Designing a minibinder against a Crp family regulator

The target is a Crp family regulatory protein from Lactobacillaceae, or possibly one domain of it. The site lies near its N-terminus, across helical segments and an intervening loop.

Target sequence: MMNDLAALVAQEPVLQQLLRTCPLHIINAFQIEHYAVDEFQFDQGAQYDNTYILAAGKVKIYLMSAGGKAVALDIYEKGAFIGEQEALLDKPYSASVVNLTPVTVLRIPNDLFKTWLKEDQHFSQELIVNLSAQIYTLTNRTERYSLHSALDQAISYLIWATRRNQVVTRTNLLNEVDTSSRNLNRIIKQLRDLDVITVDKSQISVTNLPQLITILRNEG

The starting binder, 87 residues long: MKGYVLFRLSDGDFLTLEYPADEKPELSPDEVLELVERNKDSLSDADLADAREDARKGDYQLFNFTGGEDDDENRRKVQAFIDAFRN

Folding the sequences together gives this model.
């Protein structure tokens, strides 16, 4: 058991780095487990008692949509944790997990994972950086998703103003669309590239109202 | 036949204490603490404090090579463990 863990860690630099300051009583608590494809699974909404470190292979993190389709959130590779956030929060899994390849994992009870975090300040700092990086990535994805909502707002205002023969300025549009100035510039460029508006100085004119309406309906 | 008790020190290095495993291959927690106390004169004050605390907490690794392997091979196994977990 301990010889097998030492051998695995010696072969995997990511595990060496992760465990280099780990107390020996925590190291003694890890169990090495191997799973064939599809056998390492956790269900969104269920409560589990262990935290895992992925030593080899790939794991998909996903949500089930209302229509029964899976929406992939991420694919984890060696060095990644499974269940650590839920262990810290004492909450059910927020997403489902399945392995895409055969995997080797290190399993530890949640209580001992939390003890490790308390006793190993270096590990705690590395985990904070890792979780911060995940939040940063999710923030960037959320900004990109909101572009479609802001596009709908911009198109709706342009249709409304054109039907009333009202002049539209960039300032008017920025005031009426819930978005950043940078994102509004992207929207304006997108509509110009589609030949549905022209921009003269700060004045925006609709040049193809039927097509603008079509874009709005297709953005759904 | 030699057994070993391994402690991780607060500076990230390791302390290894040997014991005769022929008669008692497994040490109880109290016996590990007794081993530390028997070696106190060969340890710095800092290492002794670390080893005492680790012994009380059960934060050590016991190697009791009772399988008939020679001492040189057993020493290499302990060193391989140290090398895998040295920071």
């Amino acid at each position: 058991m301990m010889n097998d863990l030492a051998a695995l860690v010696a072969q995997e630099p990511v595990l060496q780095q992760l465990l280099r300051t780990c107390p020996l009583h925590i190291i003694n608590a890890f169990q090495i487990e191997h799973y064939a494809v599809d056998e390492f699974q956790f269900d969104q909404g269920a409560q589990y008692d262990n935290t895992y470190i992925l030593a080899a292979g790939k794991v998909k993190i996903y949500l089930m949509s209302a229509g029964g389709k899976a929406v992939a959130l991420d694919i984890y590779e060696k060095g990644a944790f499974i269940g650590e956030q839920e262990a810290l929060l004492d909450k059910p899994y927020s997403a489902s997990v399945v392995n895409l390849t055969p995997v080797t994992v290190l399993r530890i009870p949640n209580d001992l994972f939390k003890t490790w975090l308390k006793e190993d300040q270096h590990f705690s700092q590395e985990l904070i950086v890792n979780l911060s990086a995940q939040i940063y990535t999710l923030t960037n994805r959320t900004e990109r998703y909101s572009l479609h909502s802001a596009l709908d707002q911009a198109i709706s205002y342009l249709i409304w103003a054109t039907r009333r023969n009202q002049v539209v300025t960039r300032t008017n549009l920025l005031n009426e669309v819930d978005t950043s100035s940078r994102n509004l510039n992207r929207i304006i460029k997108q509509l110009r590239d589609l030949d549905v508006i022209t921009v003269d100085k700060s004045q925006i004119s609709v040049t193809n109202l039927p097509q603008l309406i079509t874009i709005l309906r297709n953005e759904g | 036949m030699k057994g070993y008790v391994l402690f991780r020190l607060s500076d990230g290095d390791f302390l290894t204490l040997e014991y005769p495993a022929d008669e008692k291959p497994e040490l109880s927690p109290d016996e590990v603490l007794e081993l530390v106390e028997r070696n106190k004169d060969s340890l710095s004050d800092a290492d002794l404090a670390d080893a005492r605390e680790d012994a009380r907490k059960g934060d050590y690794q016991l190697f009791n090579f009772t399988g008939g392997e020679d001492d040189d091979e057993n020493r290499r196994k302990v060193q391989a463990f140290i090398d895998a977990f040295r920071n």

Every structure here, and every gain, loss or tie, is computed rather than measured. Each round edits the best design so far, called the reference, and is compared with it.

Round 1. F85L trades an aromatic ring in the binder's third helix for a smaller, branched side chain. The starting design has no reliable placement on the target, so F85 has no contacts to assign. The edit is predicted to be deleterious, and the start remains the reference. The variant cannot be placed reliably either, leaving no interface to explain the result.

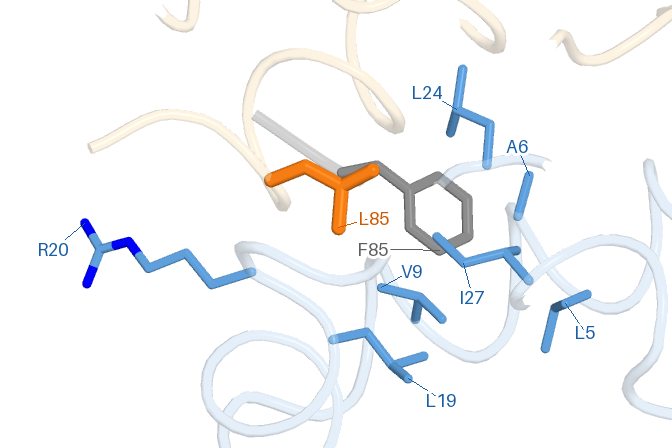
F85L near target L5, A6, V9, L19 and I27, with the old side chain gray, the new one orange and target residues blue. The close-ups each come from a single predicted structure, whose polar contacts are dashed; the text goes by what most predictions agree on, which may be fewer bonds.

Round 2. Q61S shortens a polar side chain in the binder's third strand, where Q61 likewise has no assignable partners. This design scores far above the start and becomes the reference. The binder now adopts a defined pose, with S61 hydrogen bonding to target N28. Serine probably lets the strand approach closely while still offering a hydroxyl to the asparagine's amide.

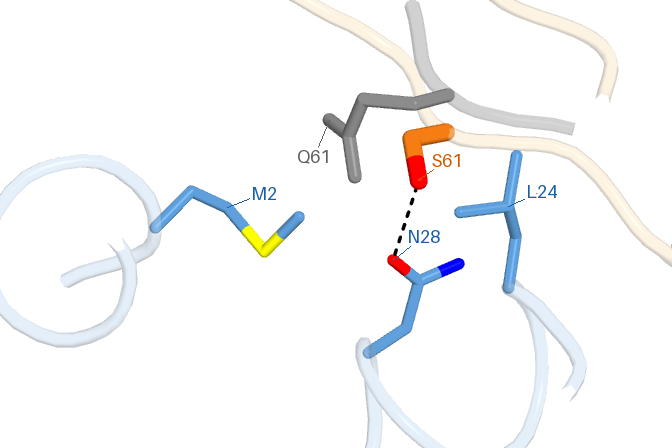
Q61S with target M2, L24 and N28.

Round 3. R8L+G58K changes two binder positions. R8, in the first strand, hydrogen bonds to the backbone of target R20 and C22 and rests against L24, while G58, in a loop, grazes target H25. The pair is predicted to be strongly deleterious and is dropped. The model can no longer settle on a pose. Leucine cannot replace arginine's hydrogen bonds, and lysine may strain a loop suited to glycine, but the two effects cannot be separated.

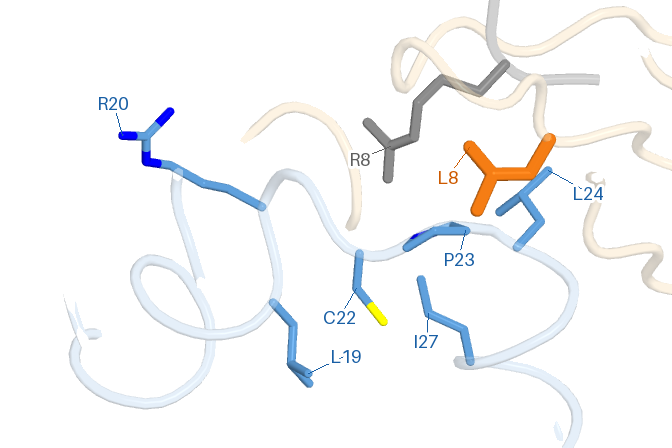
R8L overlaid on the earlier pose, with target R20, C22, P23 and L24.

Round 4. F14S replaces a ring in the binder's second strand that only brushes target L24. The variant falls far below the reference, and its placement becomes uncertain. So light a contact hardly explains the loss; F14 may instead support the binder's own fold.

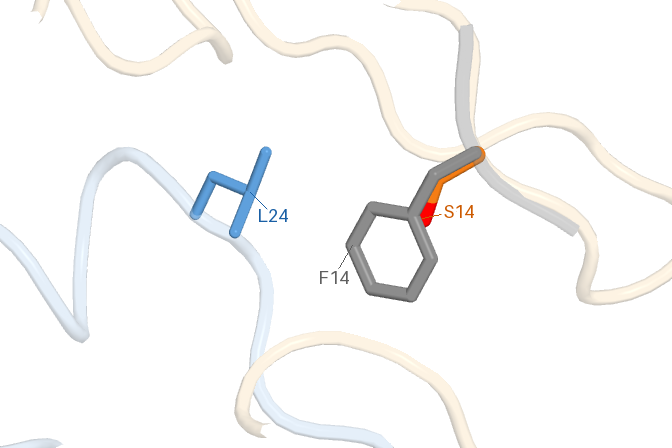
F14S overlaid on the earlier pose, with target L24.

Round 5. F85L is now made in the design carrying S61, where F85 lies against target L5, A6, V9, L19 and I27. The edit is predicted to be beneficial and joins the reference. L85 keeps only L19, and the interface rearranges. Binder L6, S61 and F63 gain contacts with target L24, M2 and A6, respectively, while binder K77, F81 and A84 lose theirs with N3, L24 and A6. The smaller side chain may let the strands settle closer, which would explain why it helps only once the binder has a pose.

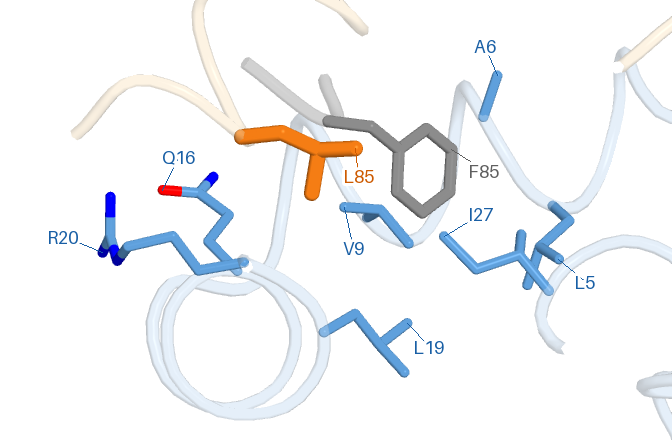
F85L with target L5, A6, V9, L19 and I27.

Round 6. L85A cuts the binder's helical leucine, which touches target L19, back to a methyl group. The result scores far below the reference, and the defined pose disappears. Both phenylalanine and leucine can sustain this pose, so alanine is probably too short to anchor the helix in the hydrophobic patch.

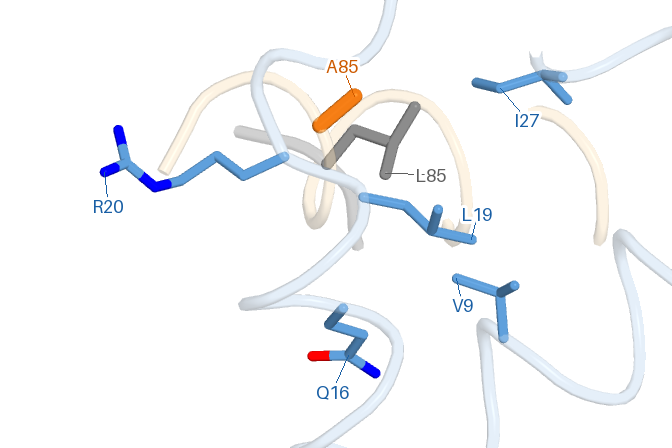
L85A with target V9, Q16, L19 and I27.

Round 7. R86F puts a ring at the end of the binder's third helix, where R86 makes glancing contact with target R20. The prediction is strongly deleterious, so arginine stays. F86 lies against target R20, L24 and I27, and a backbone hydrogen bond links it to R20. However, binder S61, F63 and F81 lose target M2, A6 and V9, respectively. The ring seems to win local contacts by pulling the rest of the binder out of position.

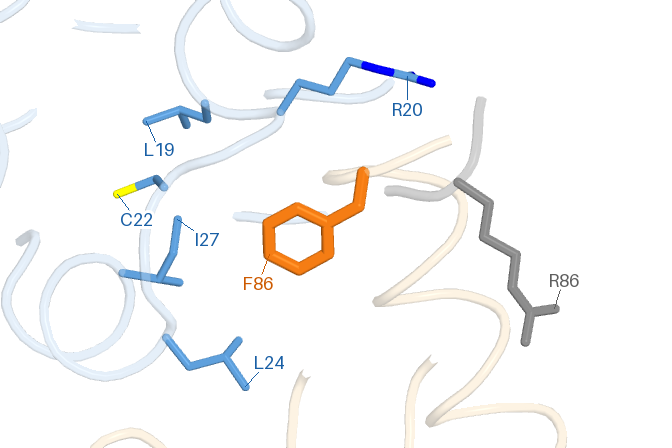
R86F with the old binder overlaid on the new pose, showing target R20, L24 and I27.

Round 8. S28D+K77A adds an acid to a binder loop and removes a lysine from the third helix. Neither old residue touches the target consistently. Together they score above the reference, and both are carried forward. Binder D28 still has no steady partner, but A77 sits against target N3. Binder N74 gains a hydrogen bond to N3 as N64 and F65 let go of it, and A84 takes over target V9 from F81. Alanine may make room for the helix beside N3, though neither edit can be credited alone.

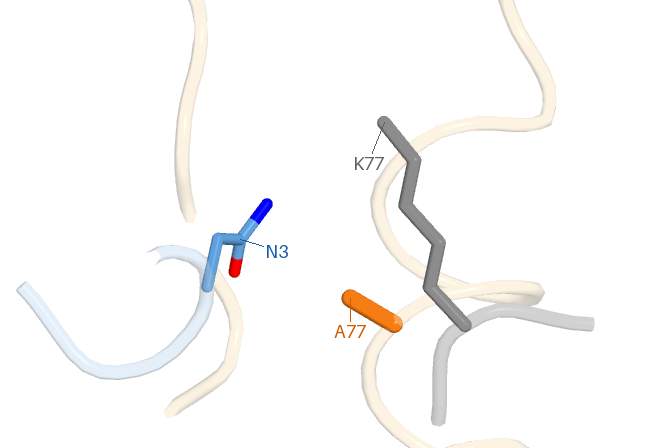
K77A with target N3.

Round 9. G58L adds a side chain to the binder loop residue that skims target H25. It is predicted to be strongly deleterious and is not kept. L58 only brushes target H25 and N28, while binder A84 loses target V9. The loop may need glycine's backbone freedom, which would also fit the result with lysine in round 3.

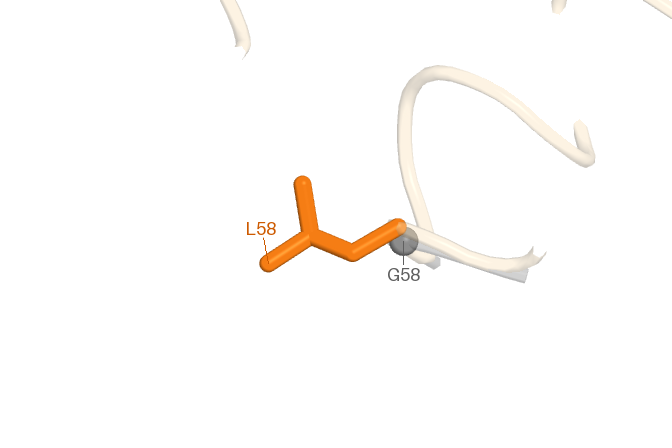
G58L, with no target residue close enough to be drawn.

Round 10. F63E swaps a ring in the binder's third strand, nestled against target M2, for an acid. The design lands far below the reference, with no dependable pose. A carboxylate is costly to bury and is probably a poor partner for the nonpolar methionine.

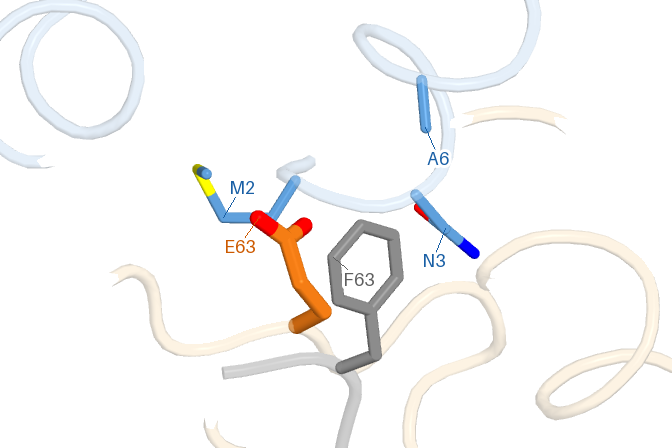
F63E with target M2, N3 and A6.

Round 11. F81Y adds a hydroxyl to a ring in the binder's third helix that touches target M2, A6 and I27. The edit is predicted to be neutral, and the reference keeps F81. Y81 contacts target A6 and L24, binder L85 gains target Q16, and binder R8 loses its hydrogen bond to C22. Either ring appears to fit, with the gains and losses roughly cancelling.

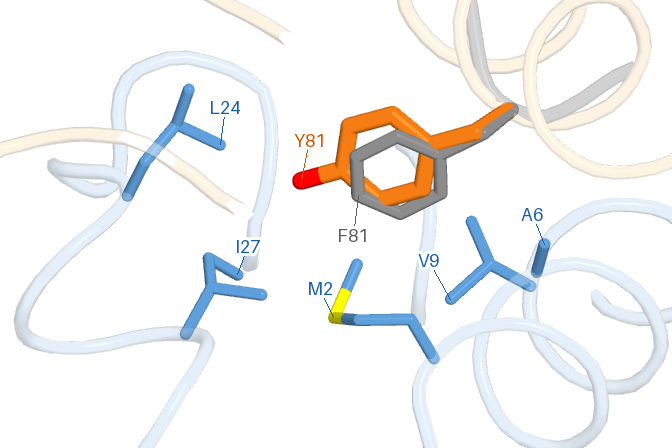
F81Y with target M2, A6, L24 and I27.

Round 12. A84N places a larger, polar group in the same helix, where A84 meets target V9 and Q16. This variant scores far below the reference. N84 keeps only Q16, and binder N74 and A77 both lose target N3, which binder F65 picks up. The added bulk probably shifts the helix.

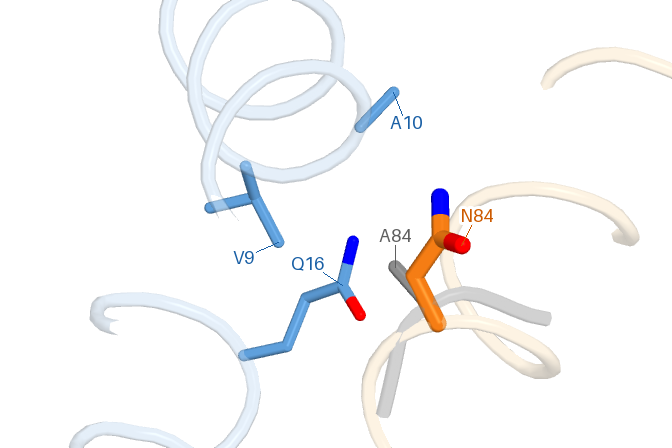
A84N with target V9, A10 and Q16.

Round 13. S61T adds a methyl group to the binder's strand serine, which touches target M2 and hydrogen bonds to N28. The predicted effect is strongly deleterious. T61 keeps both interactions and adds a hydrogen bond to the backbone of target L24. Yet binder F81 loses M2, and target N3 again passes from binder N74 and A77 to F65. Even a methyl group may be enough to crowd this spot and tilt the helix away.

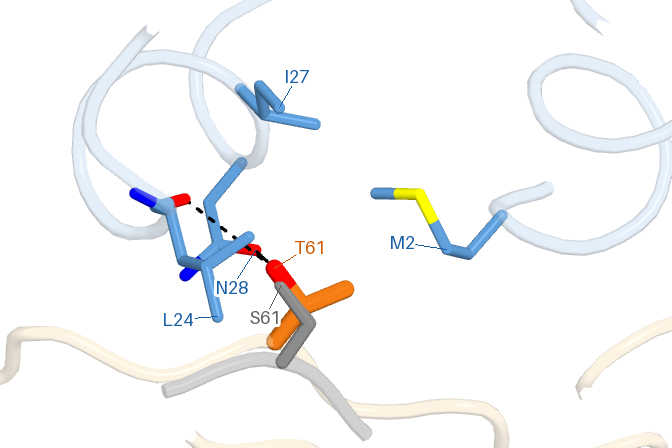
S61T with target M2, L24 and N28.

Round 14. S61L+R76K replaces that same serine, the partner of target M2 and N28, along with an arginine in the binder's third helix that has no lasting target contact. The combination scores below the reference and is set aside. L61 touches target M2, L24, I27 and N28, while K76 stays uninvolved. Binder R8, F65 and F81 gain nonpolar contacts, but L6 loses target L24. The hydrogen bonds from binder residue 61 and the Y60 backbone to N28 disappear, as does the one from N74 to N3. Extra packing may not repay those bonds, although R76K could also contribute.

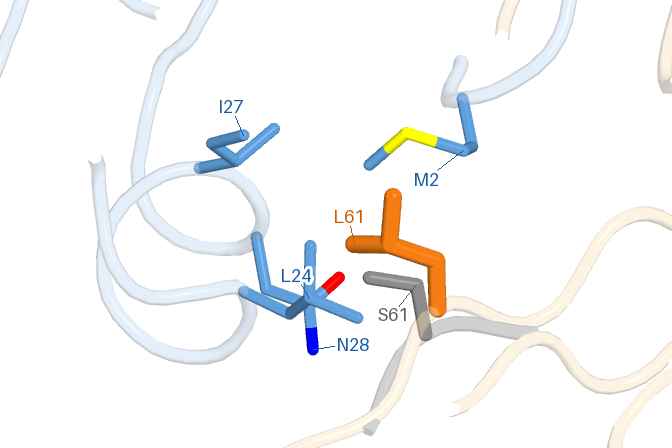
S61L with target M2, L24, I27 and N28.

Round 15. A84L enlarges the binder's helical alanine, which faces target V9 and Q16, while keeping it nonpolar. It is predicted to be strongly deleterious. L84 retains both partners and reaches target A10, but binder A77 loses N3. Since asparagine also fares badly here, size is a likelier problem than polarity.

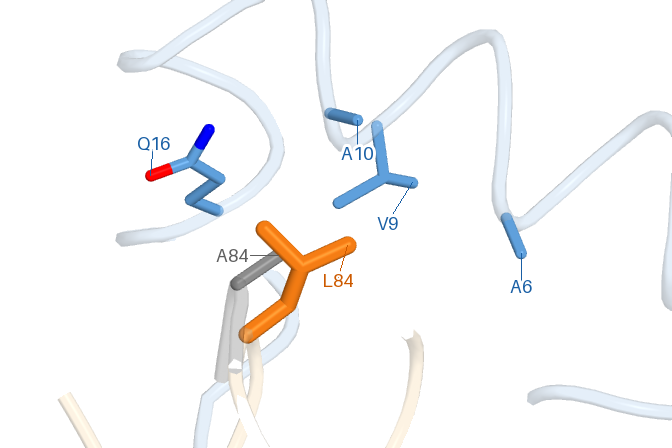
A84L with target V9, A10 and Q16.

The best design is the reference from round 8, carrying S28D+Q61S+K77A+F85L. It scores far above the start, and its interface is predicted with confidence.

Final sequence: MKGYVLFRLSDGDFLTLEYPADEKPELDPDEVLELVERNKDSLSDADLADAREDARKGDYSLFNFTGGEDDDENRRAVQAFIDALRN

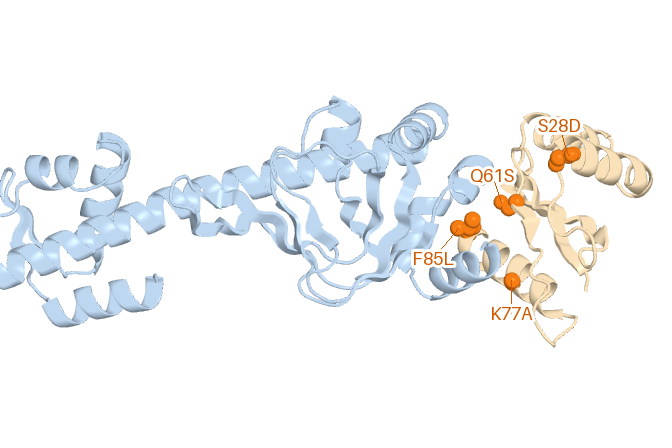
The final complex, with the target pale blue, the binder pale orange and side chains that differ from the start as orange spheres.

For this target, the predictions favor a hydrophobic center with hydrogen bonds around it. The binder's F63 covers target M2, an aromatic ring at 81 sits over A6, a medium-sized leucine at 85 meets L19, and L6 rests on L24. On the polar side, binder R8 reaches the backbone of target R20 and C22, D59 reaches that of L24 and H25, S61 and the Y60 backbone hold N28, and N74 engages N3.

The predictions also favor small binder residues at close approaches: serine at 61, alanine at 84, glycine at 58 and, tested only alongside D28, alanine at 77. They argue against an acid at 63, a ring at 86, and shrinking F14 to serine or L85 to alanine. Above all, they discourage added bulk that gains a local contact while loosening the third helix's hold on target N3.